Minibinder variants against flagellar protein FliT

An asparagine sits among the leucines of one helix of the target, flagellar protein FliT, and hydrogen-bonds directly to the binder's backbone. The binder is an 85-residue minibinder with two helices. All structures here are computed, and every outcome comes from comparing modelled interfaces, with nothing measured.

Target sequence: MRLVTEYNAVASINGLGQSLLNYAGQAQWERLYAQQPIYLSAIEQLSKQCATVKLTAQQQSELDDLLAQTQTINHQLLLLSQSHLSQLARGLCHQRQYLKLEAAYGN

Starting binder: MSEEEKEKEKEKDKEYAEILDEFIEVVKGYKKKAKEMTDEINEVEEQSDDSAKARKMKIDLALFSAQGGKKKNQLFQELEKVEKR

Computed backbone of the complex, before any changes:
């Protein structure tokens, strides 16, 4: 009962995150901006509602795998955001601003 | 280029620089805190059988990462508005 609810919550979070990745990969930034608050709210609710209940080793492993997938999605979104910002900086044609961004981001 | 056009470009450069400075701070903060949280999770998993504590910490890391991403996206939207003006 408890595991099914938390599993469904993390699975839903992963689905929302995959949609964000698709929007970022297709440069549909307005759609990404609209859905991101929903993604954040879902994770926030899980954090508030996560109980310290005992789980079997199998249940723990399944939830850990889903949480690892969520963190991978967050990392990929960061990488795509970095690429997007670099493109925007070059588009504004401000050499100093572009160099400053590169120093902070990529070393 | 007229003096008015030069002043508009100067204002856009200043606004852009302010947004980039804030973005740099967001990136630095994310990297530092995320590393600290990951190290704490690994320590709990190595020293404890408290899997519920480790699970909560992993969820909180995901929340923190998503909050950083939201802030970065807000800064992207500000940059796009500056570009359109």
């Amino acid at each position: 009962m408890r595991l099914v609810t938390e599993y469904n919550a993390v699975a839903s979070i992963n689905g929302l995150g995959q949609s964000l990745l698709n929007y970022a990969g297709q440069a549909q930034w307005e759609r990404l901006y609209a859905q991101q608050p929903i993604y954040l709210s879902a994770i926030e609710q899980l954090s508030k509602q996560c109980a310290t209940v005992k789980l079997t080793a199998q249940q723990q492993s399944e939830l850990d795998d889903l949480l690892a997938q969520t963190q991978t999605i967050n990392h990929q979104l960061l990488l795509l955001s970095q690429s997007h910002l670099s493109q925007l900086a070059r588009g504004l044609c401000h050499q100093r601003q572009y160099l400053k961004l590169e120093a902070a981001y990529g070393n | 280029m007229s003096e008015e056009e030069k002043e508009k470009e100067k204002e856009k450069d200043k606004e852009y620089a302010e947004i980039l400075d804030e973005f740099i701070e967001v990136v630095k903060g994310y990297k530092k805190k995320a590393k600290e949280m990951t190290d704490e999770i690994n320590e709990v998993e190595e020293q404890s059988d408290d899997s519920a504590k480790a699970r909560k910490m992993k969820i909180d890391l995901a929340l923190f990462s998503a909050q950083g991403g939201k802030k970065k996206n807000q800064l992207f939207q500000e940059l796009e508005k500056v570009e359109k003006r």

That asparagine is target N74. Binder helix 2 runs past it and supplies most of the interface, while helix 1 mainly meets the target's C-terminal stretch. Each mutant is built on the running best, initially the starting binder, and compared with it.

If you make L79Y in this binder, predicted binding to the target stays put. On helix 2, tyrosine lies against target L88 just as leucine does. The pose shifts, moving binder L20 from target Q97 and L101 to L88 and L92, with no net benefit. The replacement is not kept.

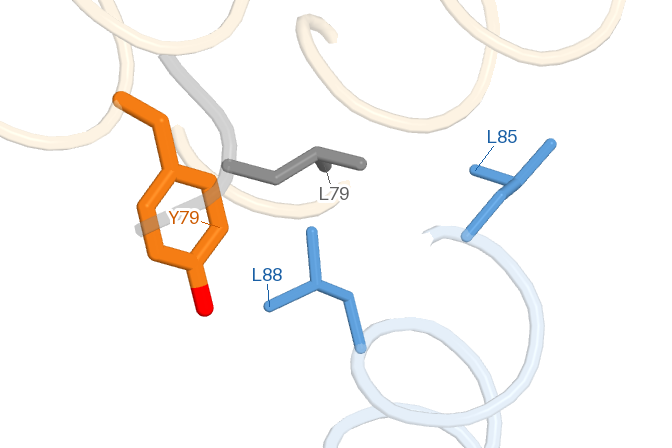
L79Y near target L85 and L88, with the old side chain gray, the new one orange and target residues blue. Only one of the repeated predictions is pictured each time, with dashes for its possible hydrogen bonds; the text counts only contacts that most of the models share.

Against the target, the F76I mutant is predicted to perform far better than the running best. This helix 2 position keeps target S81 and L85 but releases H84, and binder N73 gains a hydrogen bond to target S81. The smaller hydrophobic side chain may let the helices settle together more comfortably. F76I is carried forward.

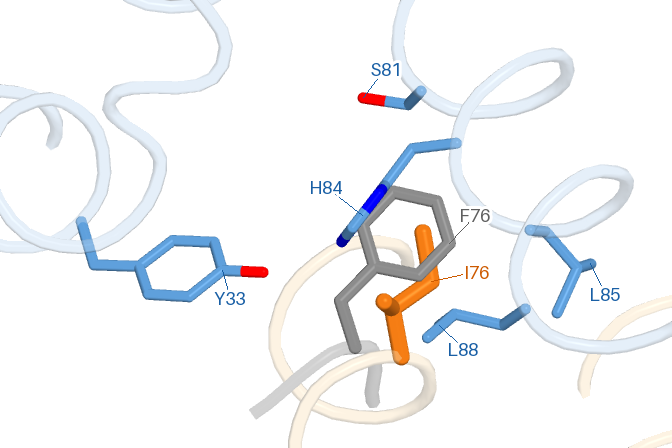
F76I with target Y33, S81, H84, L85 and L88.

So here's the deal with S65T: it is expected to bind about the same. Serine, midway along helix 2, hydrogen-bonds to target Q71 and rests against N74. Threonine keeps both contacts and adds a hydrogen bond to target N74, which apparently buys little. Serine stays.

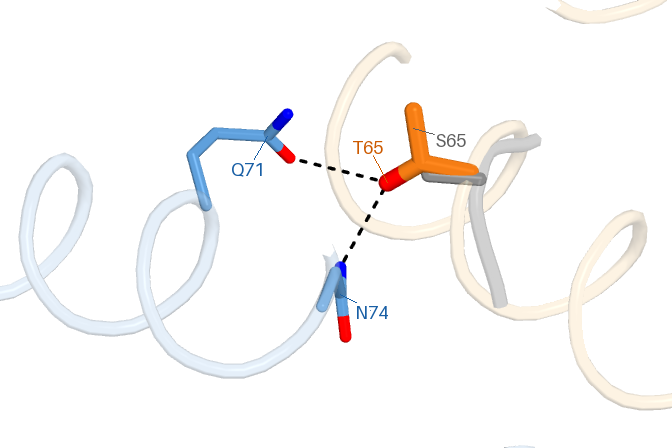
S65T beside target Q71 and N74.

Were the binder to take on K70H, the result would be no real change in predicted binding. The helix 2 lysine lies along target Q36, and histidine also reaches L40. Binder L63 meanwhile loses target L40, so the contact may simply change hands. Lysine stays.

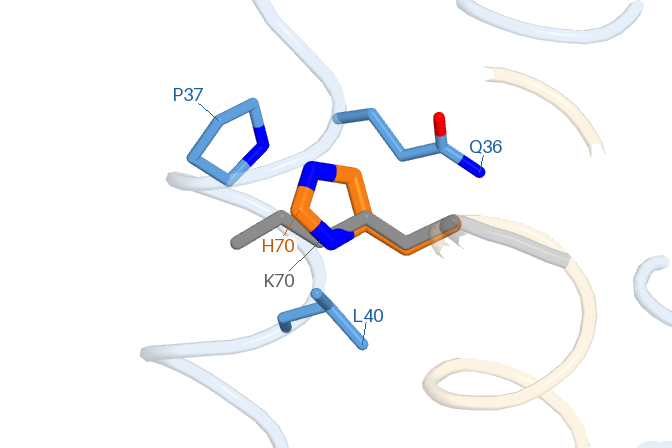
K70H with target Q36, P37 and L40.

If you make R55M/K56Y, early in helix 2, modelled binding goes down. Methionine preserves the packing against target L55 and L63, but cannot reproduce arginine's salt bridge to target E6 or its hydrogen bonds to Q60 and the A51 and V53 backbone. Tyrosine trades lysine's hydrogen bond with target S47 for one with the C50 backbone. Losing arginine's polar network is a plausible cost, though neither replacement is isolated.

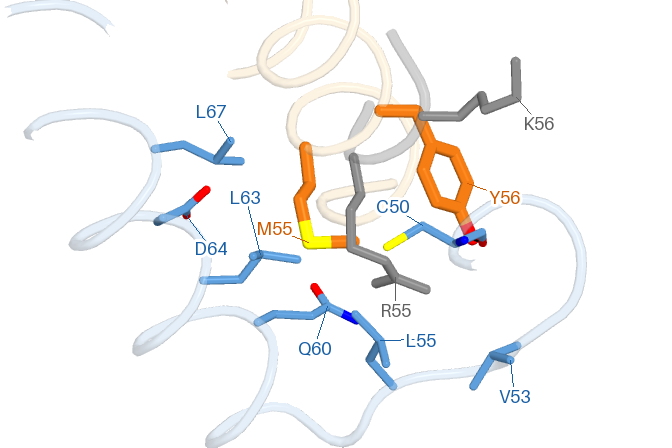
R55M/K56Y among target C50, V53, L55, Q60 and L63.

The D13Q/A66F mutant performs far worse than the running best in the prediction. On helix 1, aspartate only grazes target R96, whereas glutamine hydrogen-bonds to the L92 backbone. On helix 2, alanine touches target Y39, and phenylalanine adds L40, I43, T70 and N74. Binder S51 and A52 lose their packing, so the ring may be wedging the helix away.

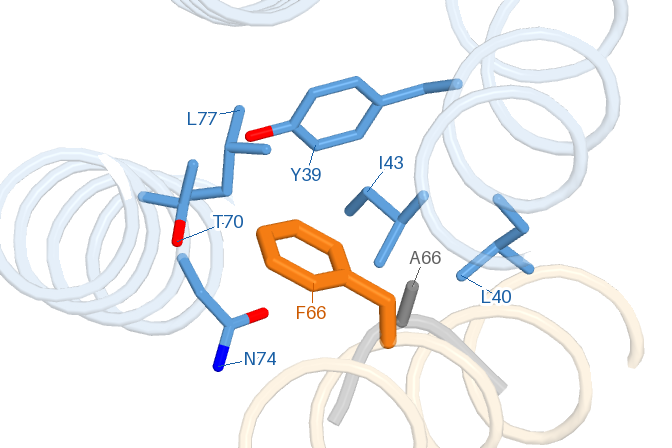
A66F among target Y39, L40, I43, T70 and N74.

Here's the deal with D13Q/I76T: it is predicted to bind worse. Glutamine merely brushes target L92 and Q95. Threonine is branched like isoleucine but smaller and polar, and it gives up firm contact with target S81 and L85. That lost packing is a likely cause, and the pair is set aside.

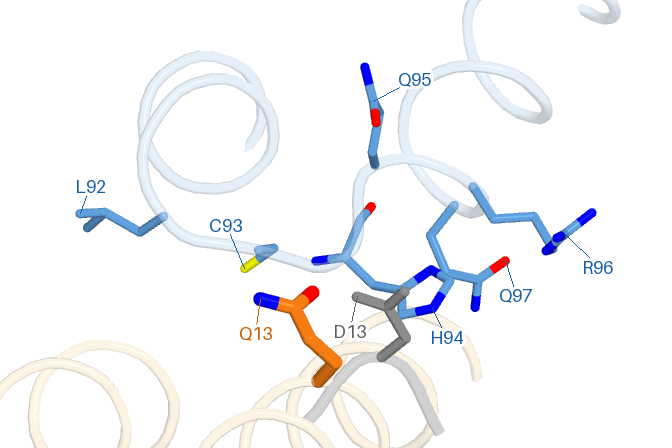
D13Q near target L92, Q95 and R96.

With E83M/K84A, the expected result is essentially unchanged binding. At the end of helix 2, glutamate leans on target L92, and methionine spreads onto L88 and G91 as well. Binder position 84 has no stable contact either way. The extra hydrophobic coverage brings no evident benefit, and neither replacement is kept.

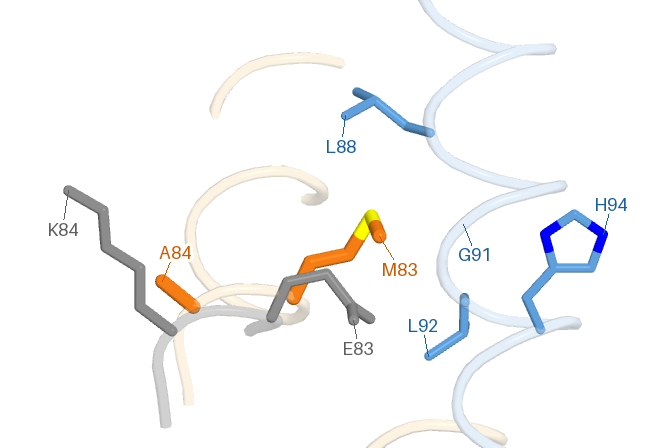
E83M/K84A with target L88, G91, L92 and H94.

If you make E9P/K56L, computed binding goes down sharply. Binder position 9 makes no lasting target contact, but proline lacks a backbone NH and could disrupt helix 1. Leucine touches target C50 in place of lysine's hydrogen bond to S47, and binder S51 and A52 lose their packing. Either replacement could be responsible.

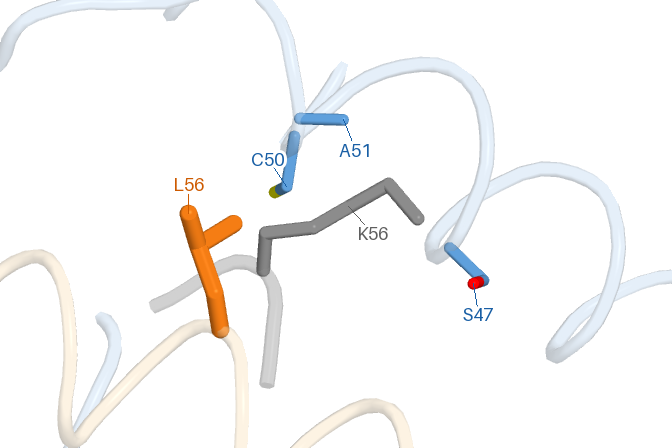
K56L beside target S47, C50 and A51.

Against the target, A62Y is modelled to perform worse than the running best. The backbone of this helix 2 alanine hydrogen-bonds to target Q71 and N74. Tyrosine reaches target I13, Y39, I43, T70, Q71 and N74 and hydrogen-bonds to Y39, yet the backbone bonds disappear and binder L61 leaves target Q71. A small side chain probably allows a close approach that the ring prevents.

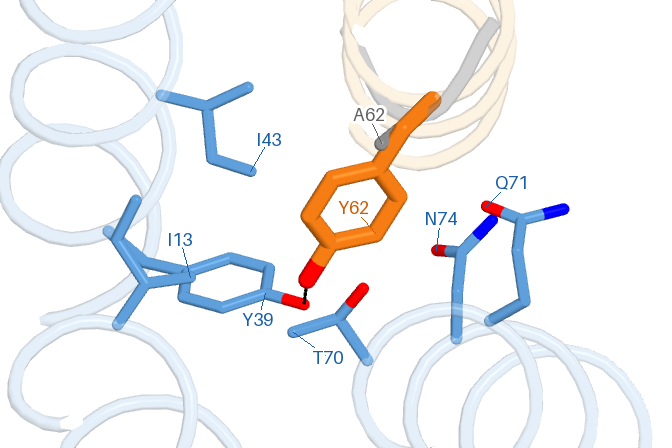
A62Y among target I13, Y39, I43, T70, Q71 and N74.

The story with E80K is weaker predicted binding. Glutamate, late in helix 2, sits near the like-charged target E30, but also hydrogen-bonds to target Y33 and H84 and rests on L88. Lysine removes the repulsion while hardly engaging those partners. The local loss seems to outweigh both the charge relief and a regained salt bridge from binder D21 to target K100.

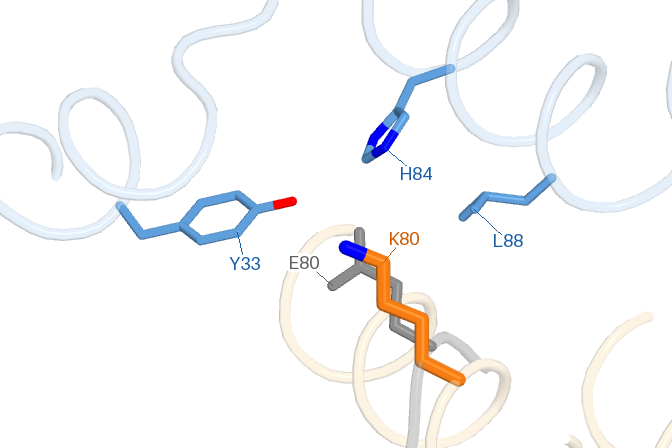
E80K with target Y33, H84 and L88.

Were the binder to take on D13Q alone, computed binding would stay about level. A glancing contact with target R96 becomes a glancing contact with L92, and the replacement is not kept. This points to A66F and I76T as the likely liabilities in the earlier pairs.

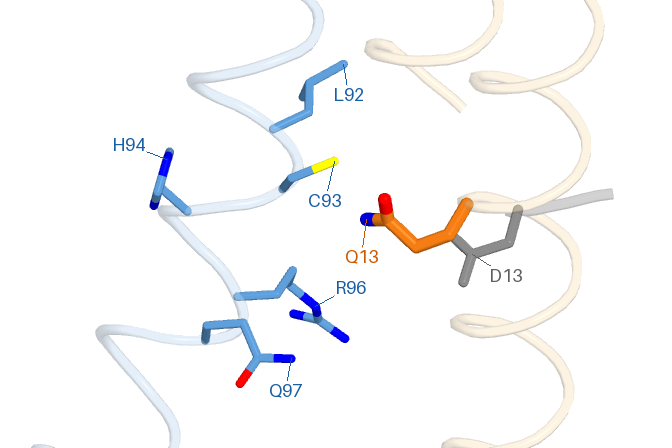
D13Q alongside target L92, H94, R96 and Q97.

If you make D60S/Q67I, both on helix 2, predicted binding falls steeply. The shorter serine loses aspartate's hydrogen bond to target S47, while isoleucine meets target L40 as glutamine does. Binder S51 and A52 also lose their packing. The start of helix 2 may be loosening, but the blame cannot be divided between the replacements.

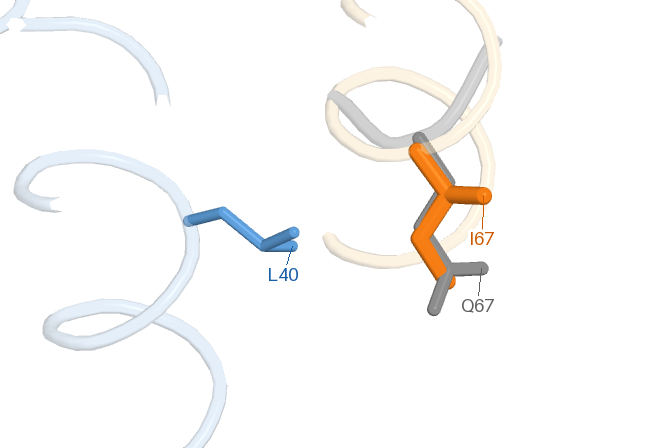
Q67I beside target L40.

The Q47E/K70F mutant is predicted to perform on par with the running best. Binder position 47, on helix 1, has no steady partner before or after. Phenylalanine extends lysine's contact with target Q36 to P37 and L40, while binder L63 loses target L40. As with histidine, this looks like an even trade, and the running best stands.

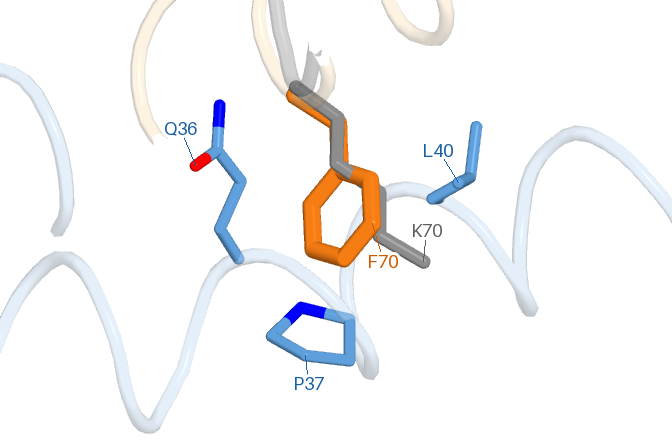
K70F against target Q36, P37 and L40.

So here's the deal with Y16L/E80V: modelled binding is about the same. Leucine on helix 1 loses tyrosine's contact with target L92. Valine gives up the hydrogen bonds to target Y33 and H84, along with the repulsion from E30. The contacts do not explain why this pair is tolerated when E80K is not. Neither replacement is kept.

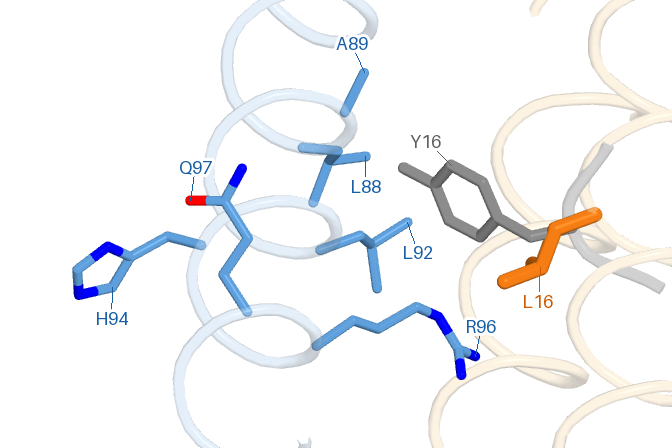
Y16L near target L88, A89 and L92.

Were the binder to take on D13Y/K72Q, the result would be an improvement in predicted binding. Where aspartate skims target R96, tyrosine lies against Q95, R96 and L99. On helix 2, glutamine retains lysine's contact with target L78 and adds a hydrogen bond to Q82. Binder L20, V27 and Y30 also gain packing. Either replacement could contribute, and both are carried forward.

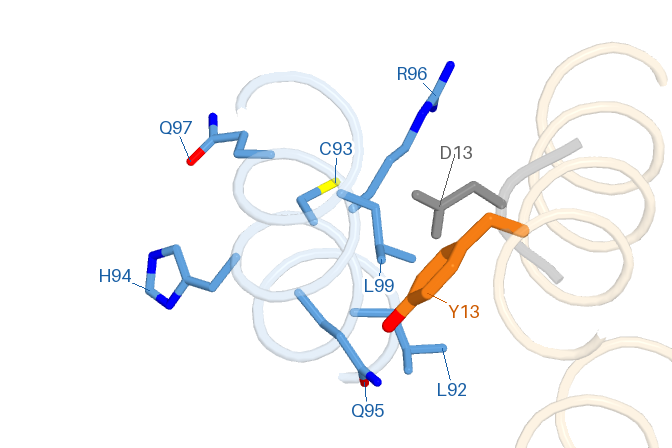
D13Y with target Q95, R96 and L99.

If you make K58F/Q67N on this new background, expected binding goes down. Phenylalanine on helix 2 exchanges lysine's salt bridge with target D64 for packing against L67, A68 and Q71. Asparagine keeps glutamine's contact with target L40. The ring may be poor compensation for the charge pair, although the shorter amide could also matter.

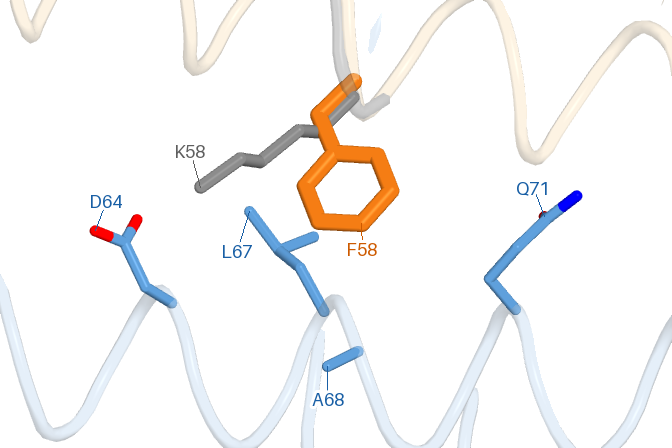
K58F among target D64, L67, A68 and Q71.

Against the target, G68T/L79F is computed to perform better than the running best. On helix 2, glycine scarcely reaches target L78, whereas threonine sits against it. Phenylalanine keeps leucine's contacts with target L85 and L88 and adds A89 and L92. New hydrogen bonds join binder Y30 to target Q71 and the binder G69 backbone to target Q36. Both replacements plausibly fill spare room along a hydrophobic face, and both are kept without separate credit.

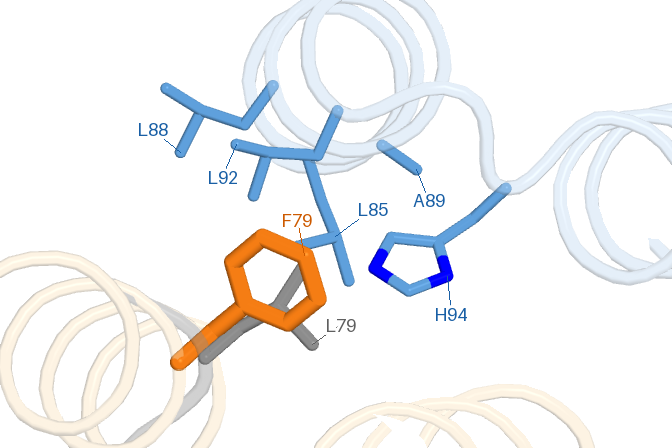
L79F with target L85, L88, A89 and L92.

The overall best is D13Y/G68T/K72Q/F76I/L79F. It is predicted to bind far better than the start, and its interface is modelled with confidence.

Final binder: MSEEEKEKEKEKYKEYAEILDEFIEVVKGYKKKAKEMTDEINEVEEQSDDSAKARKMKIDLALFSAQTGKKQNQLIQEFEKVEKR

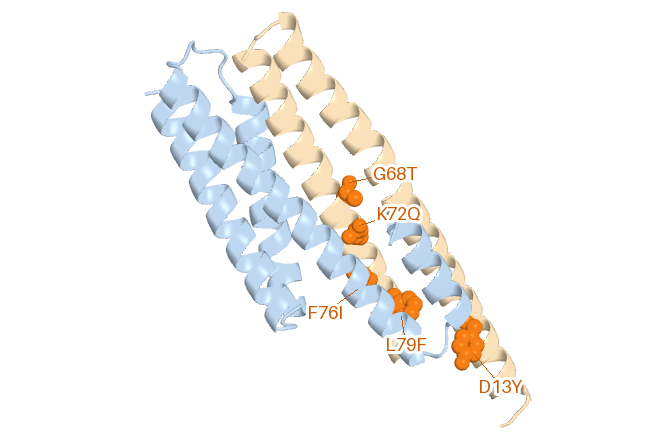
The final complex, with the target pale blue, the binder pale orange and side chains that differ from the start as orange spheres.

The predictions favor a binder whose helix 2 covers the target's hydrophobic stripe of L78, L85, L88 and L92 with side chains of fitting size. The clearest preference is at binder position 76, where isoleucine beats phenylalanine and apparently threonine too. Binder T68 with F79, and Q72 with Y13, are supported only as pairs, and Y13 is not among the final contacts.

Along the rest of helix 2, the favored design keeps binder I59 and L63 for hydrophobic packing, S65 hydrogen-bonded to target Q71, and binder N73 bonded to target Q36 and S81. It also keeps binder K58 opposite target D64, binder D60 opposite target S47, and binder R55, K56 and Q67, though the evidence for these five comes from paired replacements.

The predictions argue against aromatic bulk at binder positions 62 and 66, where alanine suits the close approach, against lysine at 80, and possibly against proline in helix 1. Added contact at binder positions 65, 70 and 83 earns little. Larger side chains appear to help only where they leave the start of helix 2 seated and its backbone within reach of target N74.